Q: The target is a NifB/NifX family molybdenum-iron cluster-binding protein from Cyanobacteriota, and the binder is a 68-residue minibinder.

Target sequence: MKIAVPVASNEGLNALLGDSFGRSDYFAIIELENTSLEFIANPARQENSGAGIKAVQAVAEAGVEAIVVPRLGAKAIAALKDAGITAFECSGTHLERAIEAFRAGELSEFSPEGCGHKH

Starting design: SPQTERDLERLRELLARIKATGDKGDQAEFAALLDRALARAPDDDQFRILRINFKRTLRDVAARERAQ

Predicted complex (target, then binder):
């Protein structure tokens, strides 16, 4: 299983999580079964519009099945659904800690669909 | 465009059916429609994203059938 995490640098496990999925400079791509780590440049970071969709395409092409991110825009959420990629919320930490939290099942899934009748 | 919206809606419907049933007819229809859509709009990100999901879906369907 591969996951992607937006990061501010490509400096290894100490990289800080980026502020947003579509605008971060890099994605860390982690293969969880063998713990391999690679970084790809985010092709969408300079886009005036559609950055979220371009970012989804990039991680989907890398074979990613889940992302760990601090924030998502509505267009990125819709594109992730079309890509069959699950999104988990994580902010304010380093890459190694985010990976550990994901493995431990500690992260909440983004669920942006309309509300049920629960109030 | 209206044609793009209709194609996206149909592709999403077919993909959901393929995930549920593995129907070979639905797989063939998806592939044919996607090829026509990309011929008209080769740089459309939404069609490219659906293609990636389709390839993964076919892999998952094939794995499910082998486990049976």
């Amino acid at each position: 299983m591969k996951i992607a995490v937006p990061v501010a640098s490509n400096e290894g496990l100490n990289a800080l999580l980026g502020d947003s999925f579509g605008r971060s400079d890099y994605f860390a791509i982690i293969e969880l079964e063998n713990t391999s780590l690679e970084f790809i440049a985010n092709p969408a970071r300079q886009e005036n519009s559609g950055a979220g969709i371009k970012a989804v395409q990039a991680v989907a092409e890398a074979g990613v099945e889940a992302i760990v991110v601090p924030r998502l825009g509505a267009k990125a959420i819709a594109a992730l659904k079309d890509a069959g990629i699950t999104a988990f919320e994580c902010s304010g930490t380093h890459l190694e800690r985010a990976i550990e939290a994901f493995r431990a099942g500690e992260l909440s899934e983004f669920s942006p669909e309309g509300c049920g009748h629960k109030h | 465009s209206p044609q793009t919206e209709r194609d996206l809606e149909r592709l999403r419907e077919l993909l959901a059916r393929i995930k549920a049933t593995g129907d070979k007819g639905d797989q063939a229809e998806f592939a044919a429609l996607l090829d026509r859509a990309l011929a008209r709009a080769p740089d459309d990100d939404q069609f490219r994203i659906l293609r990636i999901n389709f390839k993964r879906t076919l892999r998952d369907v094939a794995a499910r059938e082998r486990a049976q």

How does the starting design sit?

A: Mainly through its helix 3. Binder I49 lies among target V56, Q57, D82 and A83, with I52 against target A60 and E61, and L50 against target D82. Binder D45 meets target I53 and forms a salt bridge with target K54. Binder N53 hydrogen-bonds to the target backbone at D82, as does R56 at target V64, A83 and G84. From helix 1, R12 forms a salt bridge with target D82. All structures and binding effects here are predictions, not experimental findings.

Q: Consider the binder substitution K55E. Does it raise, lower or preserve binding?

A: It preserves predicted binding. Neither side chain at this helix 3 position keeps a contact with the target, which probably makes the charge reversal harmless. The starting design remains the reference, the best so far.

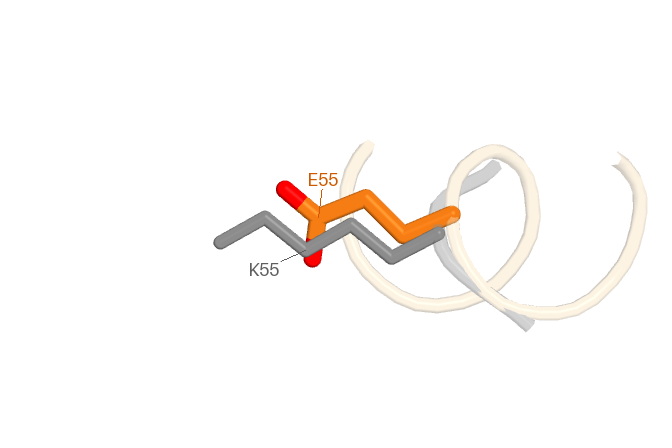
K55E, with no target residue near enough to draw; close-ups show old side chains in gray, new ones in orange and target residues in blue. Each close-up shows one of several predicted models, with close polar atoms joined by dashes; the description keeps to bonds found in a majority of the models.

Q: Following L50M, how does the binder compare with the reference?

A: It is predicted to bind far worse. Methionine still meets target D82, which binder R12 now also leans on, while binder D45 loses target I53. Leucine's branched shape may fit better, though these shifts hardly explain so large a drop.

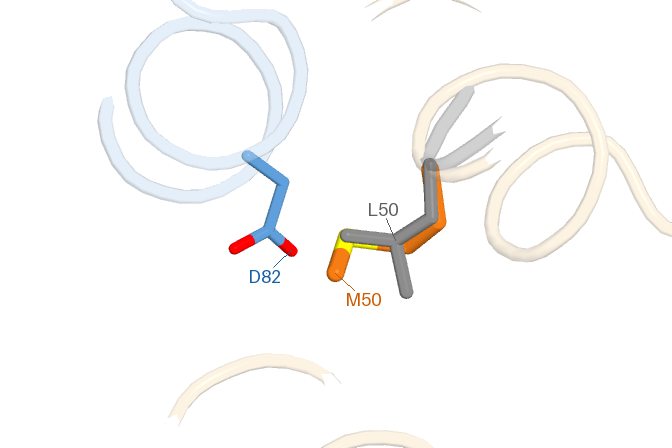
L50M beside target D82.

Q: Is I52F neutral as far as binding goes?

A: No, it is predicted to be detrimental. Phenylalanine keeps the contacts with target A60 and E61, and binder R48 gains a salt bridge to E61. The ring may suit this helical surface less well than compact isoleucine.

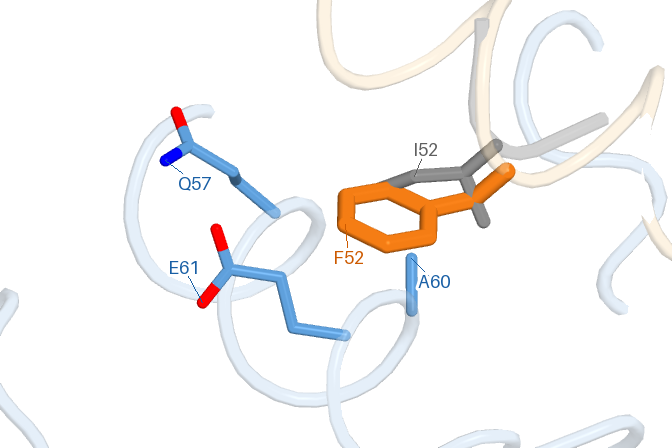
I52F with target Q57, A60 and E61.

Q: Is the N53W variant going to bind worse?

A: Yes, far worse in the prediction. Asparagine hydrogen-bonds to the backbone of target D82 and nestles against D82 and A83. Tryptophan probably cannot reproduce that close polar fit, but the variant cannot be placed reliably, so its contacts are unknown.

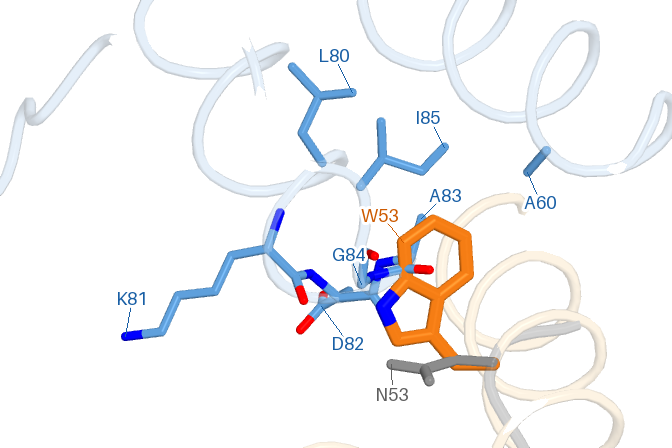
N53W laid onto the earlier design's pose, with target A60 and L80 through I85.

Q: Consider L34V. Does binding rise, fall or hold?

A: Predicted binding rises, and this becomes the reference. Neither residue at this helix 2 position steadily touches the target, but binder D45 trades target I53 for Q57. An indirect effect through the binder's own packing is possible, though the contacts leave the cause open.

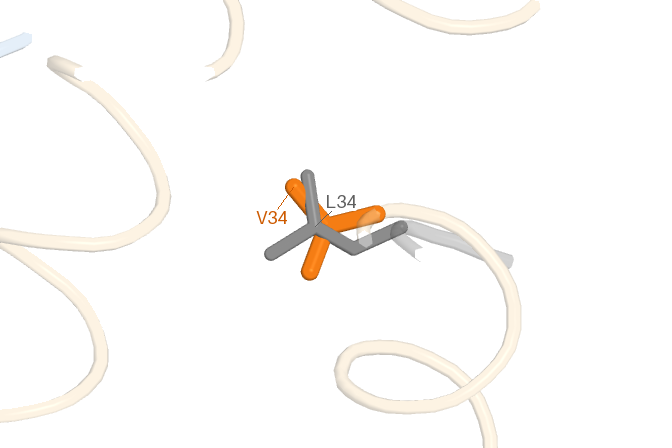
L34V, with no target residue near enough to draw.

Q: Following R48L, how does the binder compare?

A: Its computed binding is worse. Both residues, on helix 3, lie against target Q57, while binder D45 shifts from Q57 back to target I53. Losing a positive charge near target E61 may contribute.

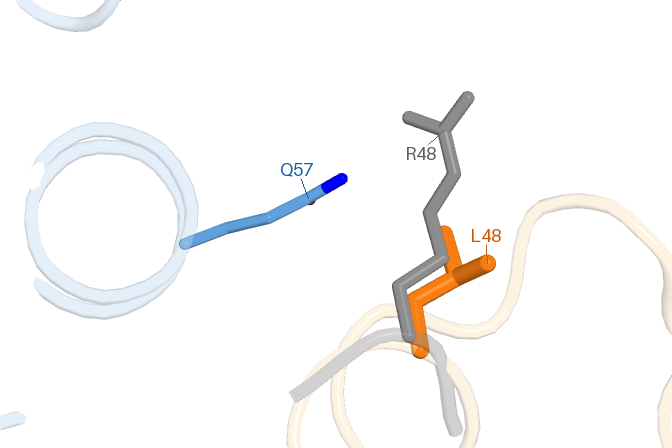
R48L beside target Q57.

Q: Is I52W a neutral substitution?

A: No, it is predicted to be very detrimental. Tryptophan keeps target E61 but loses A60, suggesting that it is too bulky to settle where isoleucine does. Binder R48 gains a salt bridge to target E61, and binder D45 again moves from target Q57 to I53.

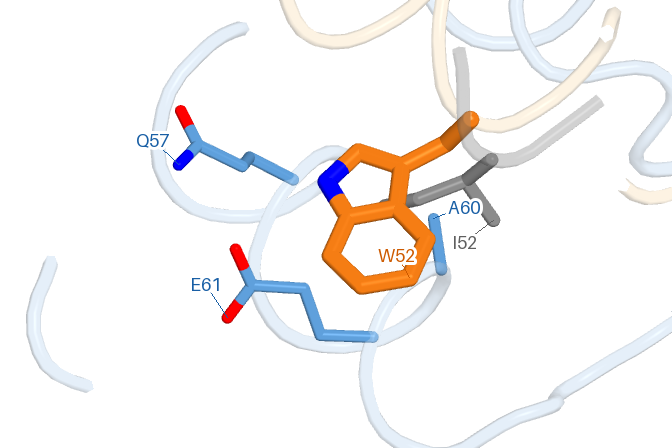
I52W with target Q57, A60 and E61.

Q: Is the D45S variant going to bind worse?

A: No, it is predicted to bind better, and it becomes the reference. By this stage aspartate only rests against target Q57. Serine keeps that contact and adds a hydrogen bond, so a small hydroxyl seems a better partner for the glutamine.

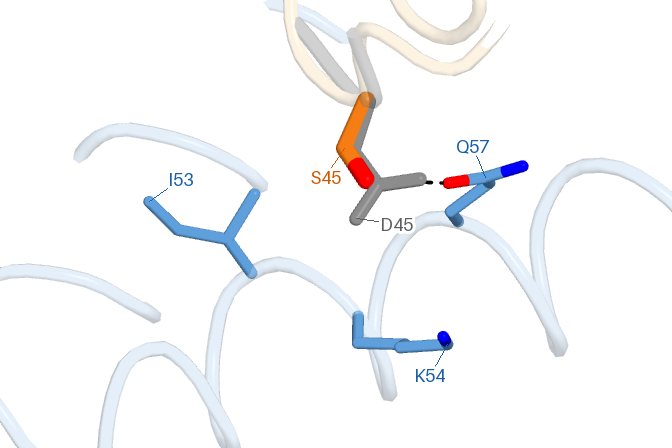
D45S with target I53, K54 and Q57.

Q: Consider L50P. Does it raise, lower or preserve binding?

A: It lowers predicted binding sharply. Leucine sits against target D82, whereas the proline variant has no dependable placement. Proline lacks the backbone NH that a helix needs, so it may distort helix 3.

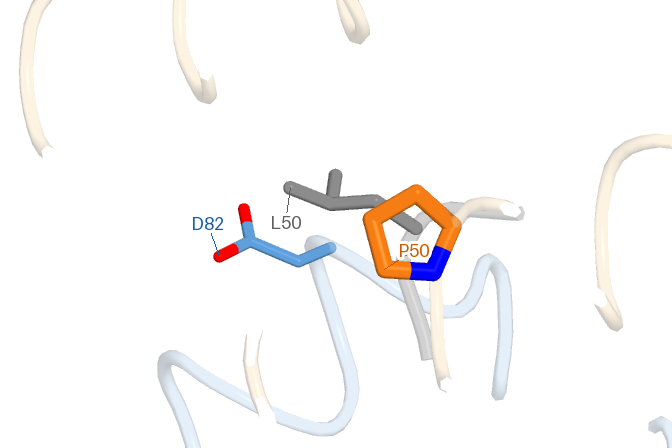
L50P beside target D82.

Q: Following K55E on the current reference, how does binding compare?

A: It is computed to be comparable, so the substitution is not kept. Again, neither lysine nor glutamate has a lasting partner on the target.

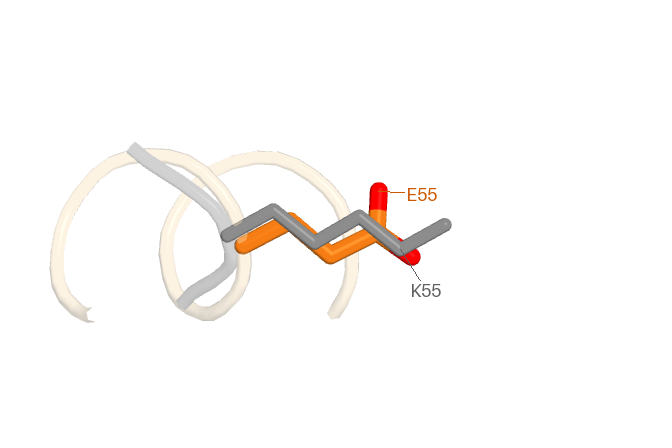
K55E, with no target residue close enough to appear.

Q: Is S45N neutral?

A: No, it weakens modelled binding. Asparagine still hydrogen-bonds to target Q57, but rests against target I53 instead of Q57. Serine's advantage may therefore depend on its small size as well as its hydrogen bond.

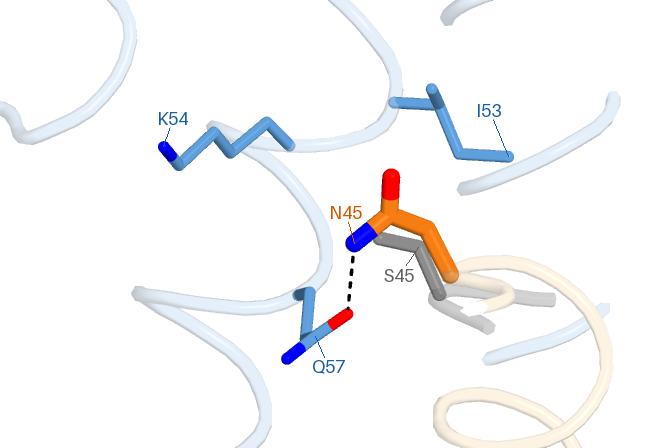
S45N with target I53, K54 and Q57.

Q: Will the I52M variant bind worse?

A: Yes, that is the prediction. Methionine reaches target A60 and E61 just as isoleucine does, so the contacts don't explain it. A flexible chain may fit less snugly than a branched one.

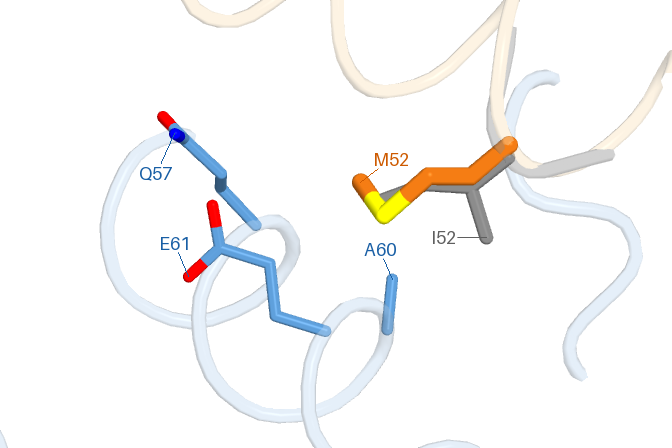
I52M with target Q57, A60 and E61.

Q: Consider R12L. Does binding rise, fall or hold?

A: Predicted binding falls steeply. Arginine lies against target D82 and pairs with its negative charge, while leucine only grazes it. A new salt bridge from binder R48 to target E61 apparently cannot compensate.

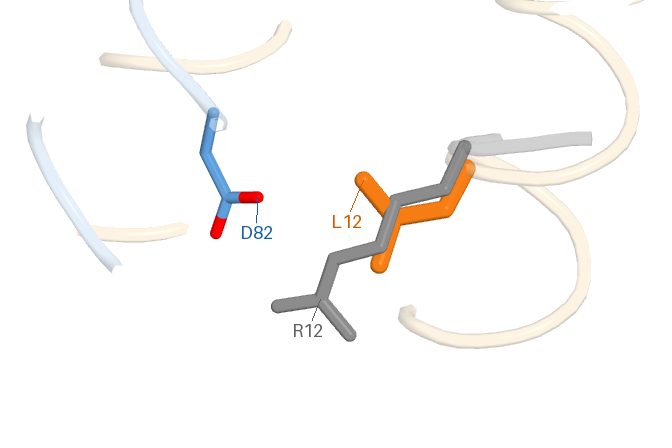
R12L beside target D82.

Q: Following Q46L, how does the binder compare with the reference?

A: It is expected to bind better, and becomes the reference. Glutamine at this helix 3 position has no persistent target contact, whereas leucine reaches target I53 and A79. Covering that nonpolar patch is the likely benefit.

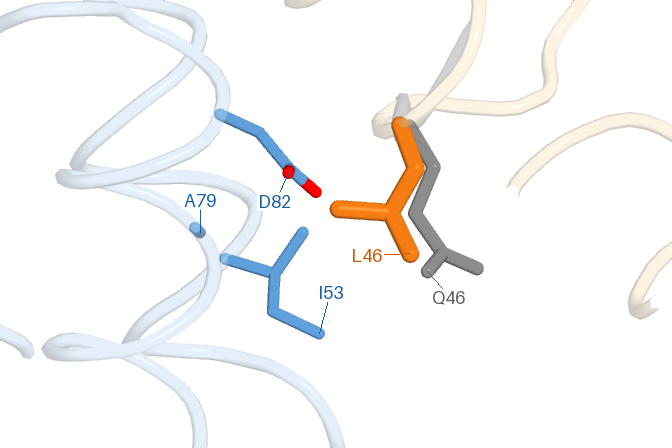
Q46L with target I53, A79 and D82.

Q: Is R12M neutral for binding?

A: No, the predicted loss is large. Methionine is long but uncharged, so it forms no salt bridge and scarcely reaches target D82. Together with the R12L trial, this suggests that the charge pairing matters.

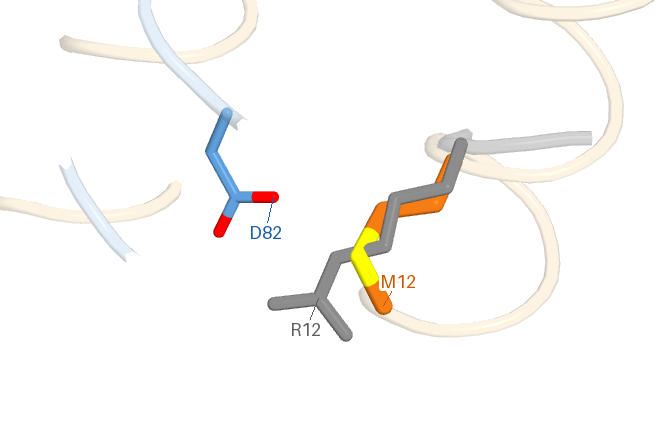
R12M beside target D82.

Q: Is I52F going to bind worse on this reference?

A: Yes, modelled binding is worse. This time phenylalanine keeps target E61 but loses A60, again suggesting that a ring fits poorly here.

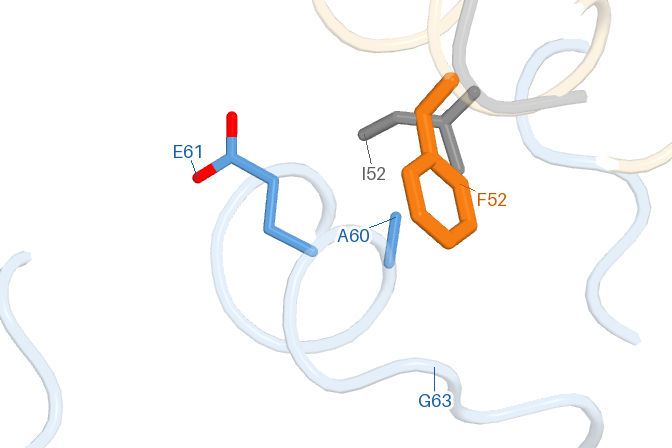
I52F with target A60, E61 and G63.

Q: Consider D60R. Does it raise, lower or preserve binding?

A: It preserves predicted binding, and the reference stays. Aspartate at this helix 3 position has no steady partner, while arginine forms a salt bridge with E65 in a target loop. Such a pair at the interface's edge may add little because water competes for both charges.

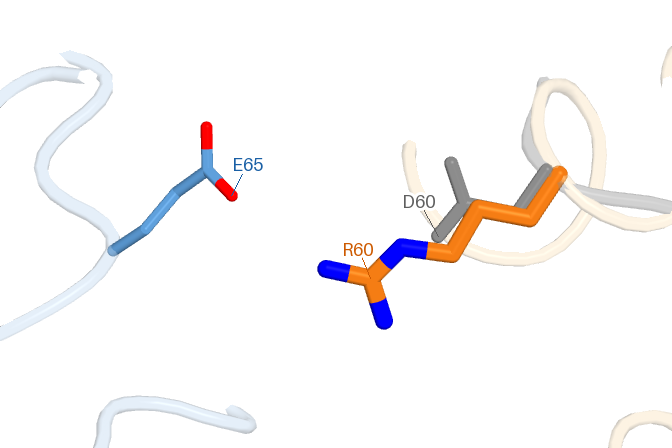
D60R beside target E65.

Q: Following L50Y, how does the binder compare?

A: It is predicted to bind far worse. Tyrosine keeps leucine's contact with target D82 and even adds a hydrogen bond to it, so the contacts alone don't account for the loss. The ring may be awkward to accommodate where binder R12 and N53 also converge.

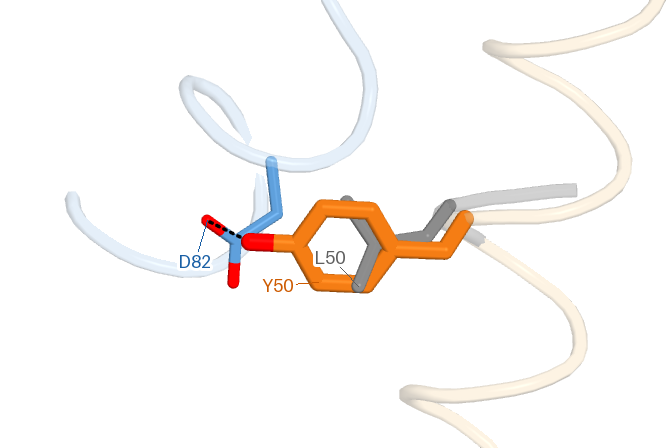
L50Y beside target D82.

Q: Which design is best overall?

A: The one carrying L34V, D45S and Q46L. It is predicted to bind far better than the start, with a confidently modelled interface.

Final design: SPQTERDLERLRELLARIKATGDKGDQAEFAALVDRALARAPDDSLFRILRINFKRTLRDVAARERAQ

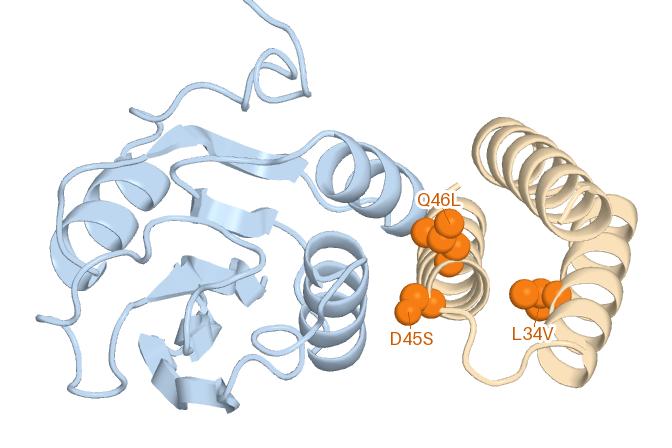
The final complex, with the target pale blue, the binder pale orange and the side chains that differ from the start as orange spheres.

Q: What does this target want from a binder?

A: The predictions favor a helix with branched aliphatic side chains: L46 on target I53 and A79, L50 on target D82, and I52 on target A60 and E61. Around them, they favor R12 for its salt bridge to target D82, N53 for that residue's backbone, and a small S45 hydrogen-bonding to target Q57. Arginine is preferred to leucine at binder position 48, as is valine at 34, away from the interface. Binder I49 remains central, and R56 still hydrogen-bonds to the target backbone at V64 and A83, but no trial tests either.

The predictions argue against uncharged replacements for R12, aromatic rings or methionine at binder positions 50 and 52, proline at 50 and tryptophan at 53. Charge reversals at binder positions 55 and 60 make little computed difference, and an added hydrogen bond or salt bridge does not by itself promise better predicted binding.